The starting design is a 125-residue nanobody (VHH) directed at GlpE, a thiosulfate sulfurtransferase from Thalassolituus. All structures and effects described here are computed, and none has been measured.

Target sequence: MSFECINIAEAKTLLEENEVRIADIRDAMSFNENHMKDAVNVNNENLPEFLQNTPRDTPLIVCCYHGNSSKQAAQFFAEQGYTRVFSLDGGFEMWKMAVPELCVR

Starting design: QVQLVESGGGSVQAGGSLRLSCAASGRISSGYARAWFRQAPGKERENVAVIFSSPDYTYYAESVKGRFTISRDNAKNTVYLQMNSLKPEDTAVYYCAALKSGIFGPSDGREEDYWGQGTQVTVSS

Structure prediction before any mutation:
């Protein structure tokens, strides 16, 4: 049970080829200002609902600010049985500079 | 305002056990995870264990997995950390926390998180 780290190009490919769920673990204010298109803001309040409603074979990208805390969260999801879990290297801060066309408010 | 108070810290020889308690002064809603962090001298504070809101999902740092167990008693508003097979590397000030917006690690300081004052754990070889 483990996760993979992916860079932005790999994440774009994954998104183009699959139905992917994006878990953004940043604080709500930062998420509401700008986030990856179709991302869900996941926090401790909604985590039980997220786990109940997201199938374990769903490819899951975990996004934080810079790609560090998303590794811990990705490992947690892998331990809950998610079989395709990815931590986004560089986090949202790198994503917004590299792929602004896939960001929303 | 909710206050968290740690207890159960102290000194123990390597291989020993300690049980930390974290009592809350008031009700903490189900939207909070309860967690333990630790900070050794000269090191950054690190997450040790988390128990999420129902059901009983848990997370443990790799360095403590298999040795530490987090649990809670909702009737007493108390969270516990059972620490077994203690090592000198476990020496730190241990903090309990109630986390709403963060899943792991410290929040940005803008969140409604609660932190205890810390309790010292010293493991001698």
């Amino acid at each position: 049970m483990s996760f993979e780290c992916i860079n932005i190009a790999e994440a774009k490919t994954l998104l183009e080829e699959n139905e992917v769920r994006i878990a953004d673990i940043r604080d709500a204010m930062s998420f509401n200002e700008n986030h990856m298109k179709d991302a869900v803001n996941v926090n401790n309040e909604n985590l039980p609902e997220f786990l109940q409603n997201t199938p374990r074979d769903t490819p899951l990208i975990v996004c934080c600010y810079h790609g560090n805390s998303s590794k811990q969260a990705a490992q947690f999801f892998a331990e809950q049985g998610y079989t395709r879990v990815f931590s986004l290297d560089g986090g949202f801060e790198m994503w917004k500079m590299a792929v602004p066309e896939l960001c929303v408010r | 305002q909710v206050q968290l108070v740690e207890s159960g810290g102290g000194s123990v020889q390597a291989g020993g056990s300690l049980r930390l308690s974290c009592a809350a002064s008031g009700r903490i809603s189900s939207g909070y995870a309860r967690a333990w962090f630790r900070q050794a001298p000269g090191k950054e504070r690190e997450n040790v264990a988390v128990i999420f809101s129902s059901p009983d999902y848990t997370y443990y740092a790799e360095s403590v997995k298999g040795r530490f167990t987090i649990s809670r008693d909702n009737a007493k508003n108390t969270v516990y950390l059972q620490m077994n097979s203690l090592k000198p590397e476990d020496t730190a000030v241990y903090y309990c926390a109630a986390l709403k917006s963060g899943i792991f690690g410290p929040s940005d300081g803008r969140e409604e998180d609660y932190w205890g004052q810390g309790t010292q754990v010293t493991v001698s070889s």

Residues are numbered sequentially along each chain, without an antibody numbering scheme. The nanobody's CDR2 lies against a hydrophobic patch formed by the target's helical Leu47, Leu51 and Phe76. Its CDR3 spans target Ile25, Asp27, Val42 and Tyr65 in loops and reaches the helix bearing Phe76. All three CDRs meet target Asn44. Each step modifies the working design, meaning the best one so far, and is compared with it.

## Step 1: positions 103 and 104

With p.Ile103Leu and p.Phe104Tyr in CDR3, the binder likely ranks below the working design. Originally, Ile103 rests on target Ile25 and Val42, and Phe104 on target Gln72, Ala73 and Phe76. The variant cannot be placed reliably on the target. A new hydroxyl may fit poorly against that helix, but the two effects cannot be separated. Neither substitution is kept.

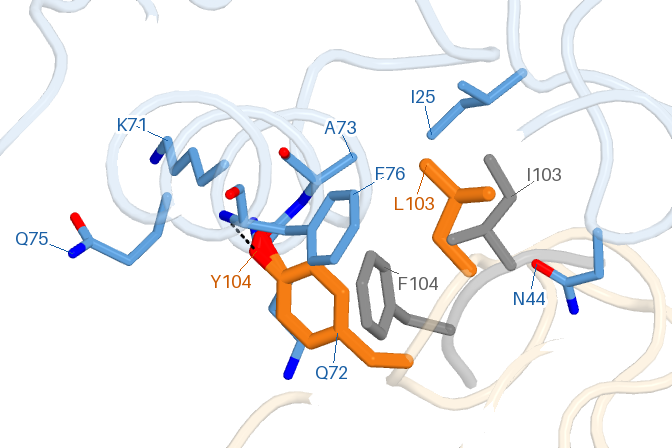
Substitutions p.Ile103Leu and p.Phe104Tyr near target Ile25, Gln72, Ala73 and Phe76, with old side chains gray, new ones orange and target residues blue. The close-ups each come from a single predicted structure, whose polar contacts are dashed; the text goes by what most predictions agree on, which may be fewer bonds.

## Step 2: positions 99 and 108

Introducing p.Leu99Tyr and p.Asp108Ser into CDR3 leaves predicted affinity about the same. Residue 99 hydrogen-bonds to target Asn44 through its backbone, whichever side chain it carries. Ser108 stays against target Tyr65 and adds hydrogen bonds to it and to Asp27, while binder Arg110 gains one to target Ser30. Such bonds may merely replace bonds to water. The pair is set aside.

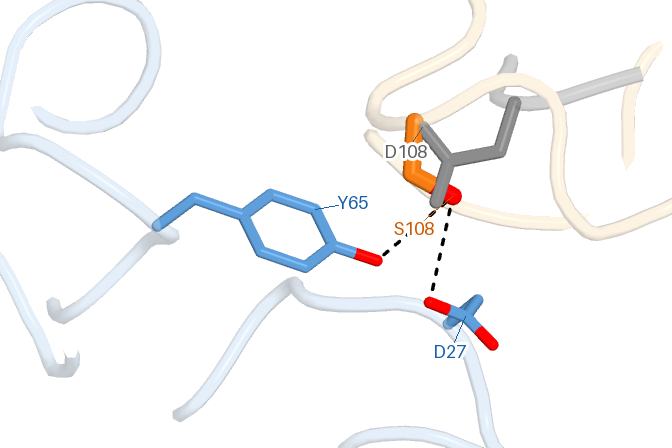
Substitution p.Asp108Ser beside target Asp27 and Tyr65.

## Step 3: positions 54 and 105

The variant carrying p.Ser54Glu in CDR2 and p.Gly105Leu in CDR3 is expected to roughly match the working design's affinity. Residue 54 only grazes target Pro48 in either form. Gly105 brushes target Gln72, whereas Leu105 settles against Tyr65 and Ser69, and binder Arg110 again bonds to target Ser30. The extra contact brings no evident benefit, and neither change is retained.

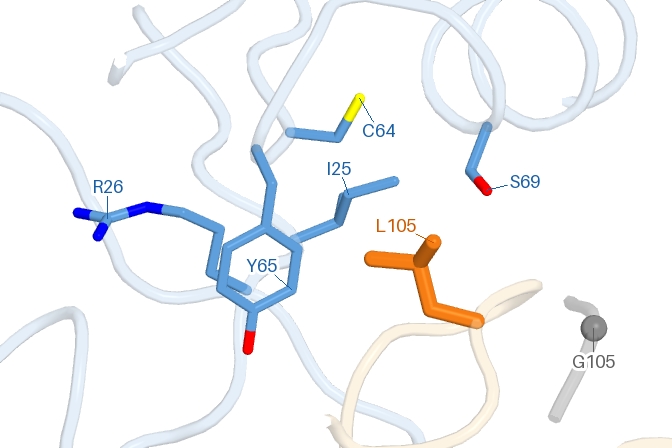
Substitution p.Gly105Leu with target Ile25, Tyr65 and Ser69.

## Step 4: position 57

Predicted affinity following p.Tyr57Leu in CDR2 turns out higher. Tyrosine contacts target Leu51, while leucine reaches both Leu47 and Leu51, suggesting that a compact aliphatic group nests better in this patch. Target Asn44 gains backbone hydrogen bonds from binder Ser30, Tyr32 and Ser53 and loses the one from Leu99. Binder Ile103 also leaves target Ile25. This variant becomes the working design.

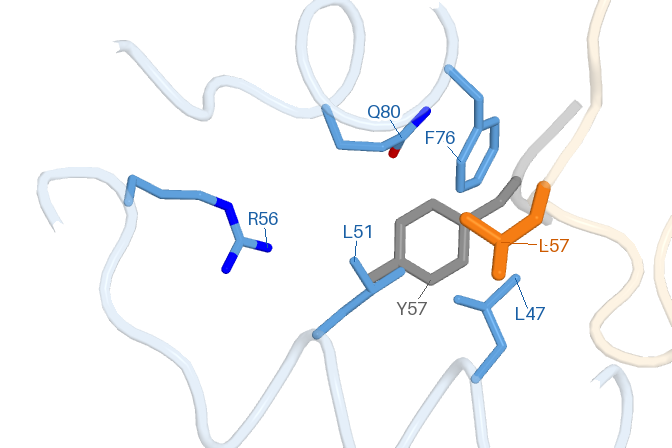
Substitution p.Tyr57Leu with target Leu47, Leu51 and Phe76.

## Step 5: positions 32 and 102

Set against the working design, the variant with p.Tyr32Met in CDR1 and p.Gly102Arg in CDR3 is predicted to bind less well. Residue 32 and binder Ser30 both lose their backbone bonds to target Asn44. Gly102 has no stable contact, and Arg102 only skims the surface around target Asp27. Binder Asp108 trades packing on target Tyr65 for a hydrogen bond. Loosening around Asn44 may explain the decline, and both changes are dropped.

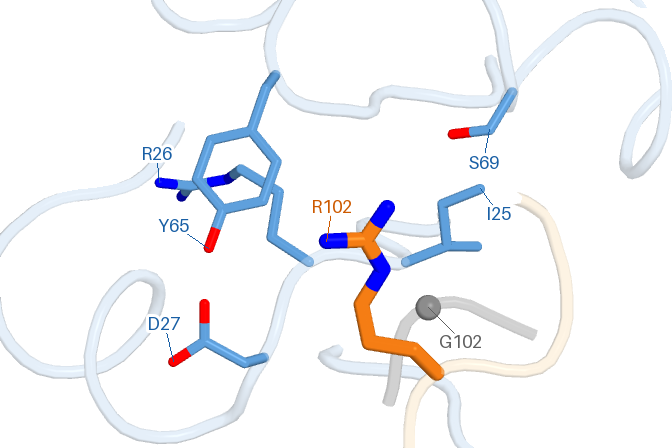
Substitution p.Gly102Arg near target Ile25, Arg26, Asp27 and Tyr65.

## Step 6: position 59

With p.Tyr59Gly in CDR2, the binder likely ranks below the working design. The tyrosine ring lies against target Phe76, which glycine scarcely reaches. Binder Asn47 gains a hydrogen bond to target Gln72 and binder Ile103 packs against target Val42, but these apparently cannot replace the aromatic contact. Tyr59 stays.

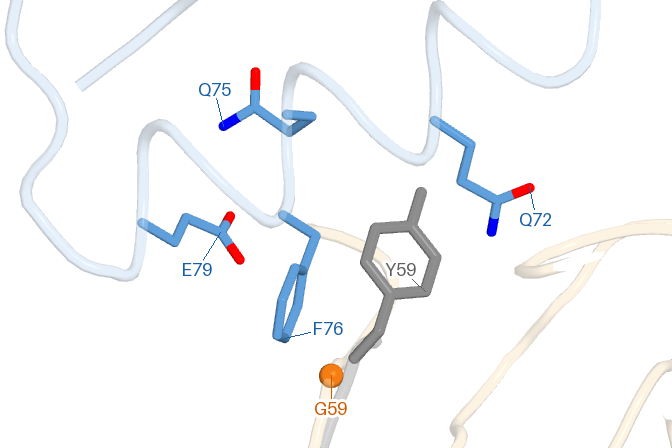
Substitution p.Tyr59Gly with target Gln72, Gln75 and Phe76.

## Step 7: positions 59 and 103

Introducing p.Tyr59Val and p.Ile103Tyr sharply decreases predicted affinity. Valine removes the ring that meets target Phe76, and tyrosine adds bulk where Ile103 lightly touches target Asn43 and Asn44. No dependable binding arrangement emerges, so the new contacts are unknown. Both substitutions are discarded.

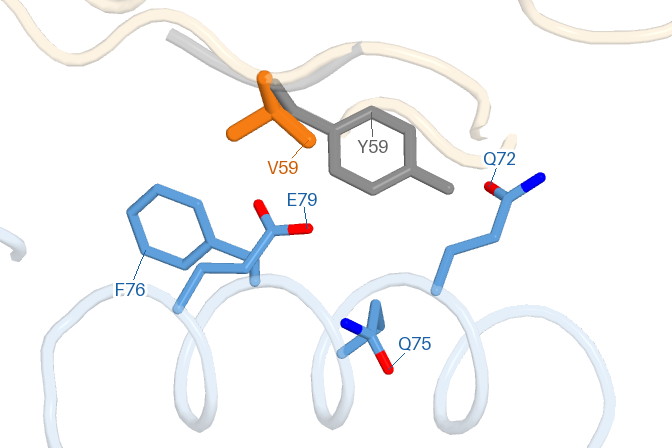
Substitution p.Tyr59Val near target Gln72 and Phe76, with the variant overlaid on the earlier design's pose.

## Step 8: positions 53 and 101

The variant with p.Ser53Asp in CDR2 and p.Ser101Ala in CDR3 is expected to lose affinity. Ser53 bonds to target Asn44 through both backbone and side chain, but Asp53 holds no lasting contact, and binder Ser30 also releases Asn44. Ala101 preserves serine's packing on target Asp27. This points toward position 53, although neither change is tested alone. Both serines remain.

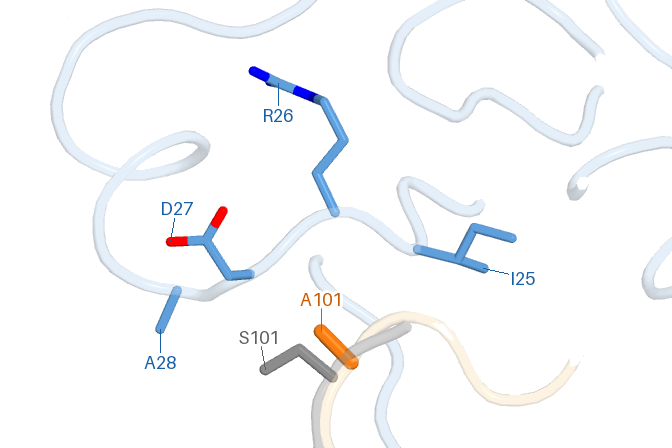
Substitution p.Ser101Ala beside target Arg26 and Asp27.

## Step 9: positions 59 and 103

Predicted affinity following p.Tyr59Leu and p.Ile103Tyr turns out much lower. As in step 7, the model finds no convincing placement. Leucine is larger than valine, yet does not rescue the combination. Losing the ring against target Phe76, crowding target Asn43 and Asn44, or both could be responsible. The pair is rejected.

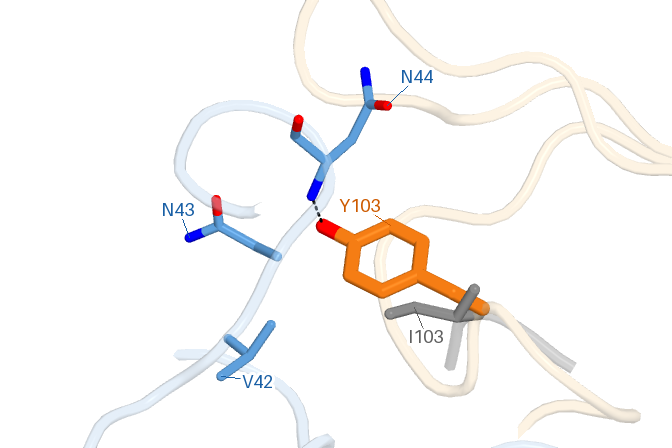
Substitution p.Ile103Tyr near target Val42, Asn43 and Asn44.

## Step 10: positions 103 and 108

Compared with the working design, the variant with p.Ile103Leu and p.Asp108Glu shows superior predicted binding. Where Ile103 only grazes target Asn43 and Asn44, Leu103 packs against Ile25 and Asn43 and forms a backbone-to-backbone hydrogen bond with Ile25. Glu108 preserves aspartate's contact with target Tyr65. Leucine, branching farther from the backbone, may let the loop sit closer, though its contribution is not isolated. Its different fate in step 1 could reflect Tyr104 or the earlier background. Both substitutions are carried forward.

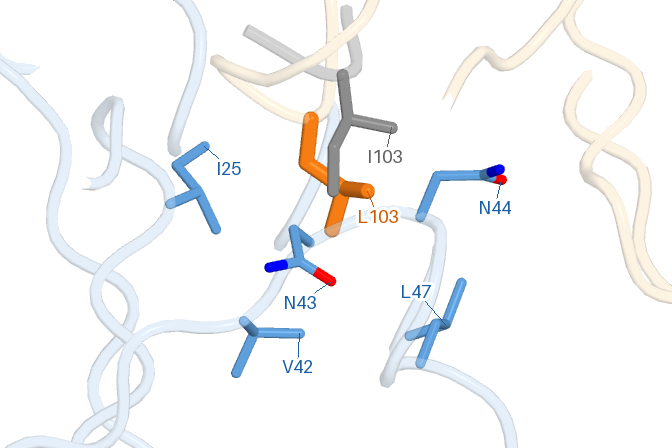
Substitution p.Ile103Leu with target Ile25, Val42 and Asn43.

## Step 11: position 52

With p.Phe52Met in CDR2, the binder likely ranks below the working design. Both side chains lie against target Leu47 and Phe76, so the contacts do not explain the loss. A flat, rigid ring may fill the space better than a flexible chain. Phe52 is retained.

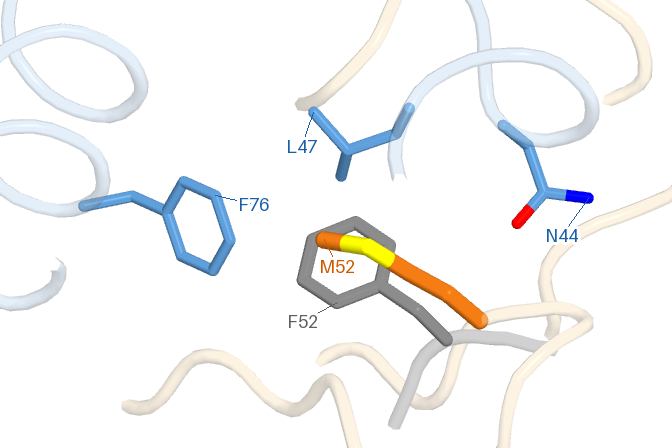
Substitution p.Phe52Met with target Asn44, Leu47 and Phe76.

## Step 12: positions 107 and 109

Introducing p.Ser107Asp and p.Gly109Pro into CDR3 increases predicted affinity. Ser107 has no consistent partner, whereas Asp107 rests against target Tyr65 and His66 and hydrogen-bonds to His66. Pro109 gives up glycine's backbone bond to Tyr65, and binder Glu108 also leaves that residue, while binder Leu57 gains target Phe76. Aspartate may anchor the loop and proline may stiffen it, but the credit belongs to the pair. Both join the working design.

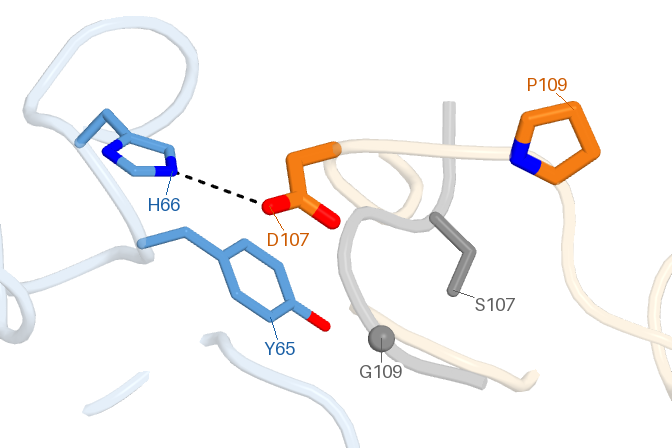
Substitutions p.Ser107Asp and p.Gly109Pro near target Tyr65 and His66, with the old binder overlaid on the new pose.

## Step 13: positions 103 and 110

The variant with p.Leu103Lys and p.Arg110Tyr in CDR3 is expected to lose much of its affinity. Lys103 abandons leucine's contacts with target Ile25 and Asn43, plausibly because a charge is costly to bury there. Tyr110 packs and hydrogen-bonds with target Asp27 but cannot reproduce arginine's salt bridge. Binder Asp107 gains a bond to target Ser69, while binder Ser30 and Ser53 lose their backbone bonds to target Asn44. Neither change is kept.

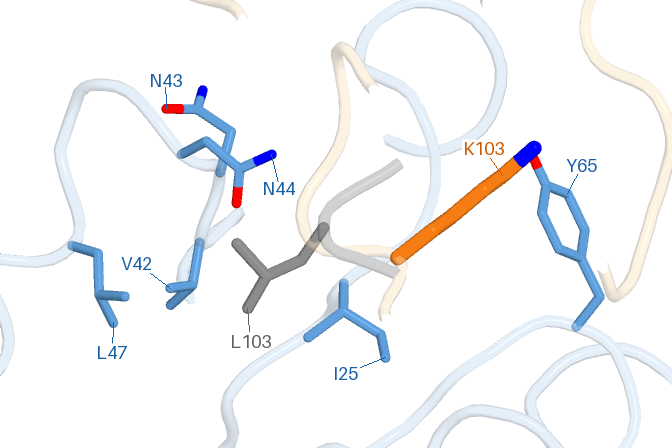
Substitution p.Leu103Lys with target Ile25, Asn43 and Asn44.

## Step 14: position 34

Predicted affinity following p.Arg34Met in CDR1 turns out essentially unchanged. Neither side chain stays in contact with the target, which probably explains why removing the charge matters little. Arg34 remains.

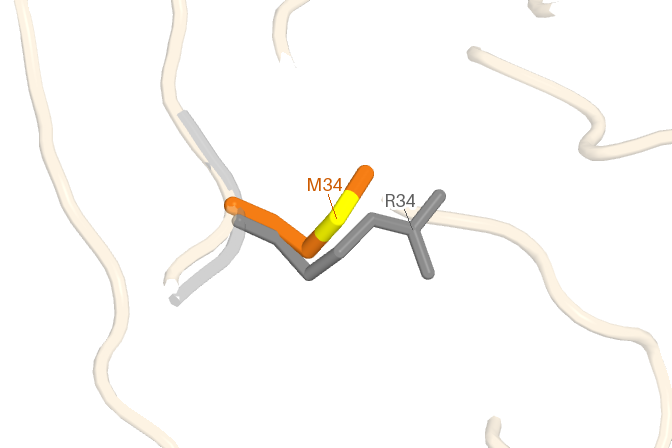
Substitution p.Arg34Met, with no target residue close enough to be drawn.

## Step 15: positions 101 and 104

Set against the working design, the variant with p.Ser101Ile and p.Phe104Gly is predicted to be far inferior. Ile101 exchanges a backbone bond to target Tyr65 for packing on Arg26 and Asp27. Gly104 only brushes target Ser69 and Gln72, probably leaving a gap where the ring covered Gln72, Ala73 and Phe76. The binder shifts: its Ser30 loses the bond to target Asn44, its Leu103 the bond to Ile25, and its Leu57 moves from target Phe76 to Pro48. The pair is discarded.

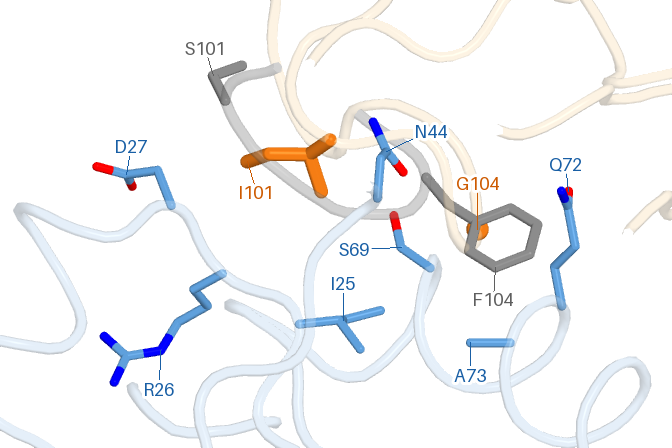
Substitutions p.Ser101Ile and p.Phe104Gly with target Arg26, Asp27, Gln72 and Ala73.

## Step 16: positions 101 and 107

With p.Ser101Glu and p.Asp107Ala, the binder likely ranks far below the working design. The original residues engage target Tyr65 and, through Asp107, His66, but the variant has no reliable placement. Alanine lacks the carboxylate that could bond to His66, and glutamate may be repelled by target Asp27. Neither is adopted.

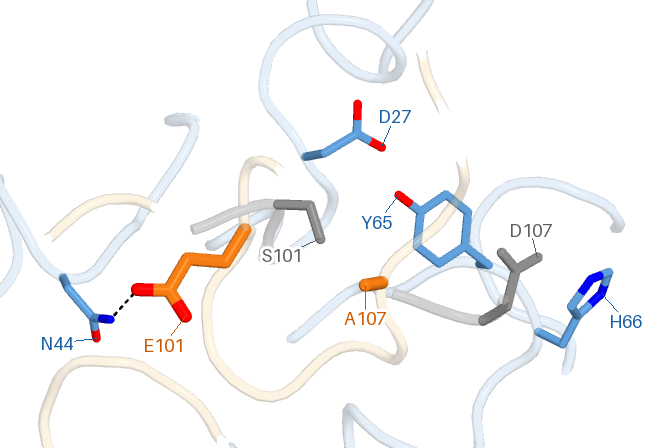
Substitutions p.Ser101Glu and p.Asp107Ala near target Asp27, Tyr65 and His66.

## Step 17: position 57

Introducing p.Leu57Gly decreases predicted affinity. Leucine covers target Leu47, Leu51 and Phe76, while glycine retains only a glancing contact with Phe76. Together with step 4, this suggests that the site needs a hydrophobic side chain of the right shape, and that simply removing bulk does not help. Leu57 stays.

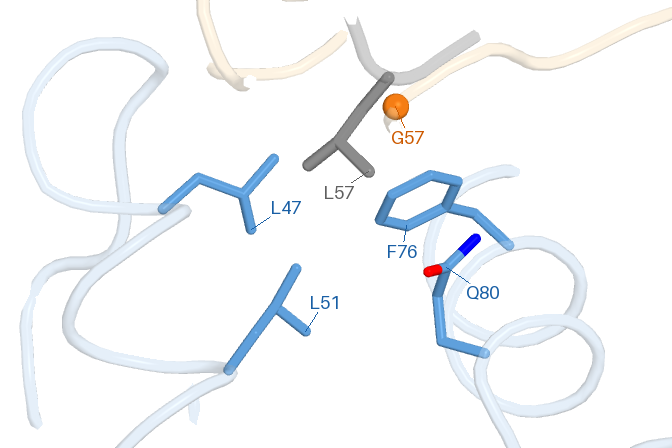
Substitution p.Leu57Gly with target Leu47, Leu51 and Phe76.

## Step 18: positions 59 and 103

The variant with p.Tyr59Thr and p.Leu103Thr is expected to bind far more weakly. Tyr59 lies against target Gln72 and Phe76, and Leu103 against Ile25 and Asn43. With smaller, more polar threonines at both sites, no trustworthy arrangement is found, perhaps because too much nonpolar surface is removed. Both are rejected.

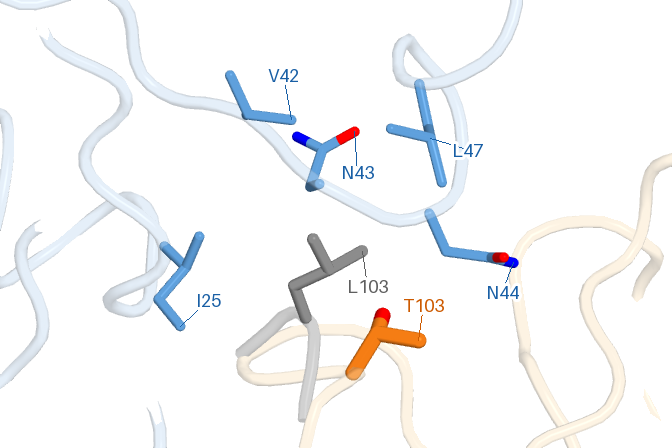
Substitution p.Leu103Thr near target Ile25, Val42 and Asn43.

## Step 19: positions 102 and 106

Predicted affinity following p.Gly102Val and p.Pro106Val in CDR3 turns out lower. Gly102 merely skims target Ile25, Arg26 and Asp27, whereas Val102 packs on Asp27 and gains a backbone bond to Asn44. However, Val106 loses proline's contact with target Tyr65, and binder Leu103 loses its backbone bond to target Ile25. Glycine and proline may help set the loop's shape, and both stay.

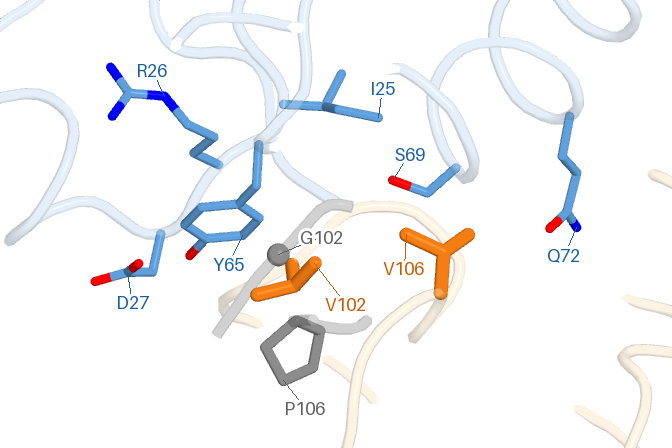
Substitutions p.Gly102Val and p.Pro106Val with target Ile25, Asp27 and Tyr65.

## The resulting design and its lessons

The best design comes from step 12 and carries p.Tyr57Leu, p.Ile103Leu, p.Ser107Asp, p.Asp108Glu and p.Gly109Pro. It is predicted to bind far better than the starting design, with a confidently modelled interface.

Final design: QVQLVESGGGSVQAGGSLRLSCAASGRISSGYARAWFRQAPGKERENVAVIFSSPDLTYYAESVKGRFTISRDNAKNTVYLQMNSLKPEDTAVYYCAALKSGLFGPDEPREEDYWGQGTQVTVSS

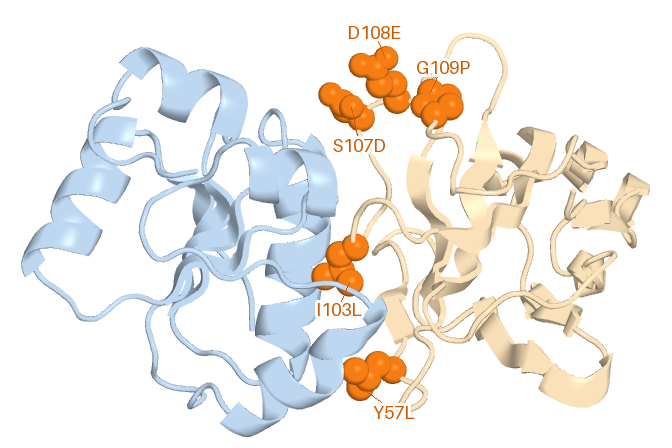
The whole final complex, with the target pale blue, the binder pale orange and side chains that differ from the start shown as orange spheres.

The predictions favor close hydrophobic coverage of the target's Leu47, Leu51 and Phe76. Single substitutions support phenylalanine at binder position 52, leucine at 57 and tyrosine at 59. Paired changes also suggest keeping phenylalanine at 104 and leucine at 103, whose backbone bonds to target Ile25.

Around this core, the models favor precisely placed polar groups. The backbone of binder residues 30 to 32, together with Ser53, holds target Asn44. Binder Ser101, Pro106 and Asp107 engage target Tyr65, with Asp107 also bonding to His66. Binder Arg110 forms a salt bridge with target Asp27, and framework Lys65 forms one with target Glu79, although the latter is never varied.

The predictions argue against shrinking the hydrophobic side chains or disturbing the bonds to target Asn44. Less certainly, since the evidence comes from pairs, they disfavor bulky, charged or polar residues at binder position 103, acidic ones at 53 and 101, and replacing Gly102.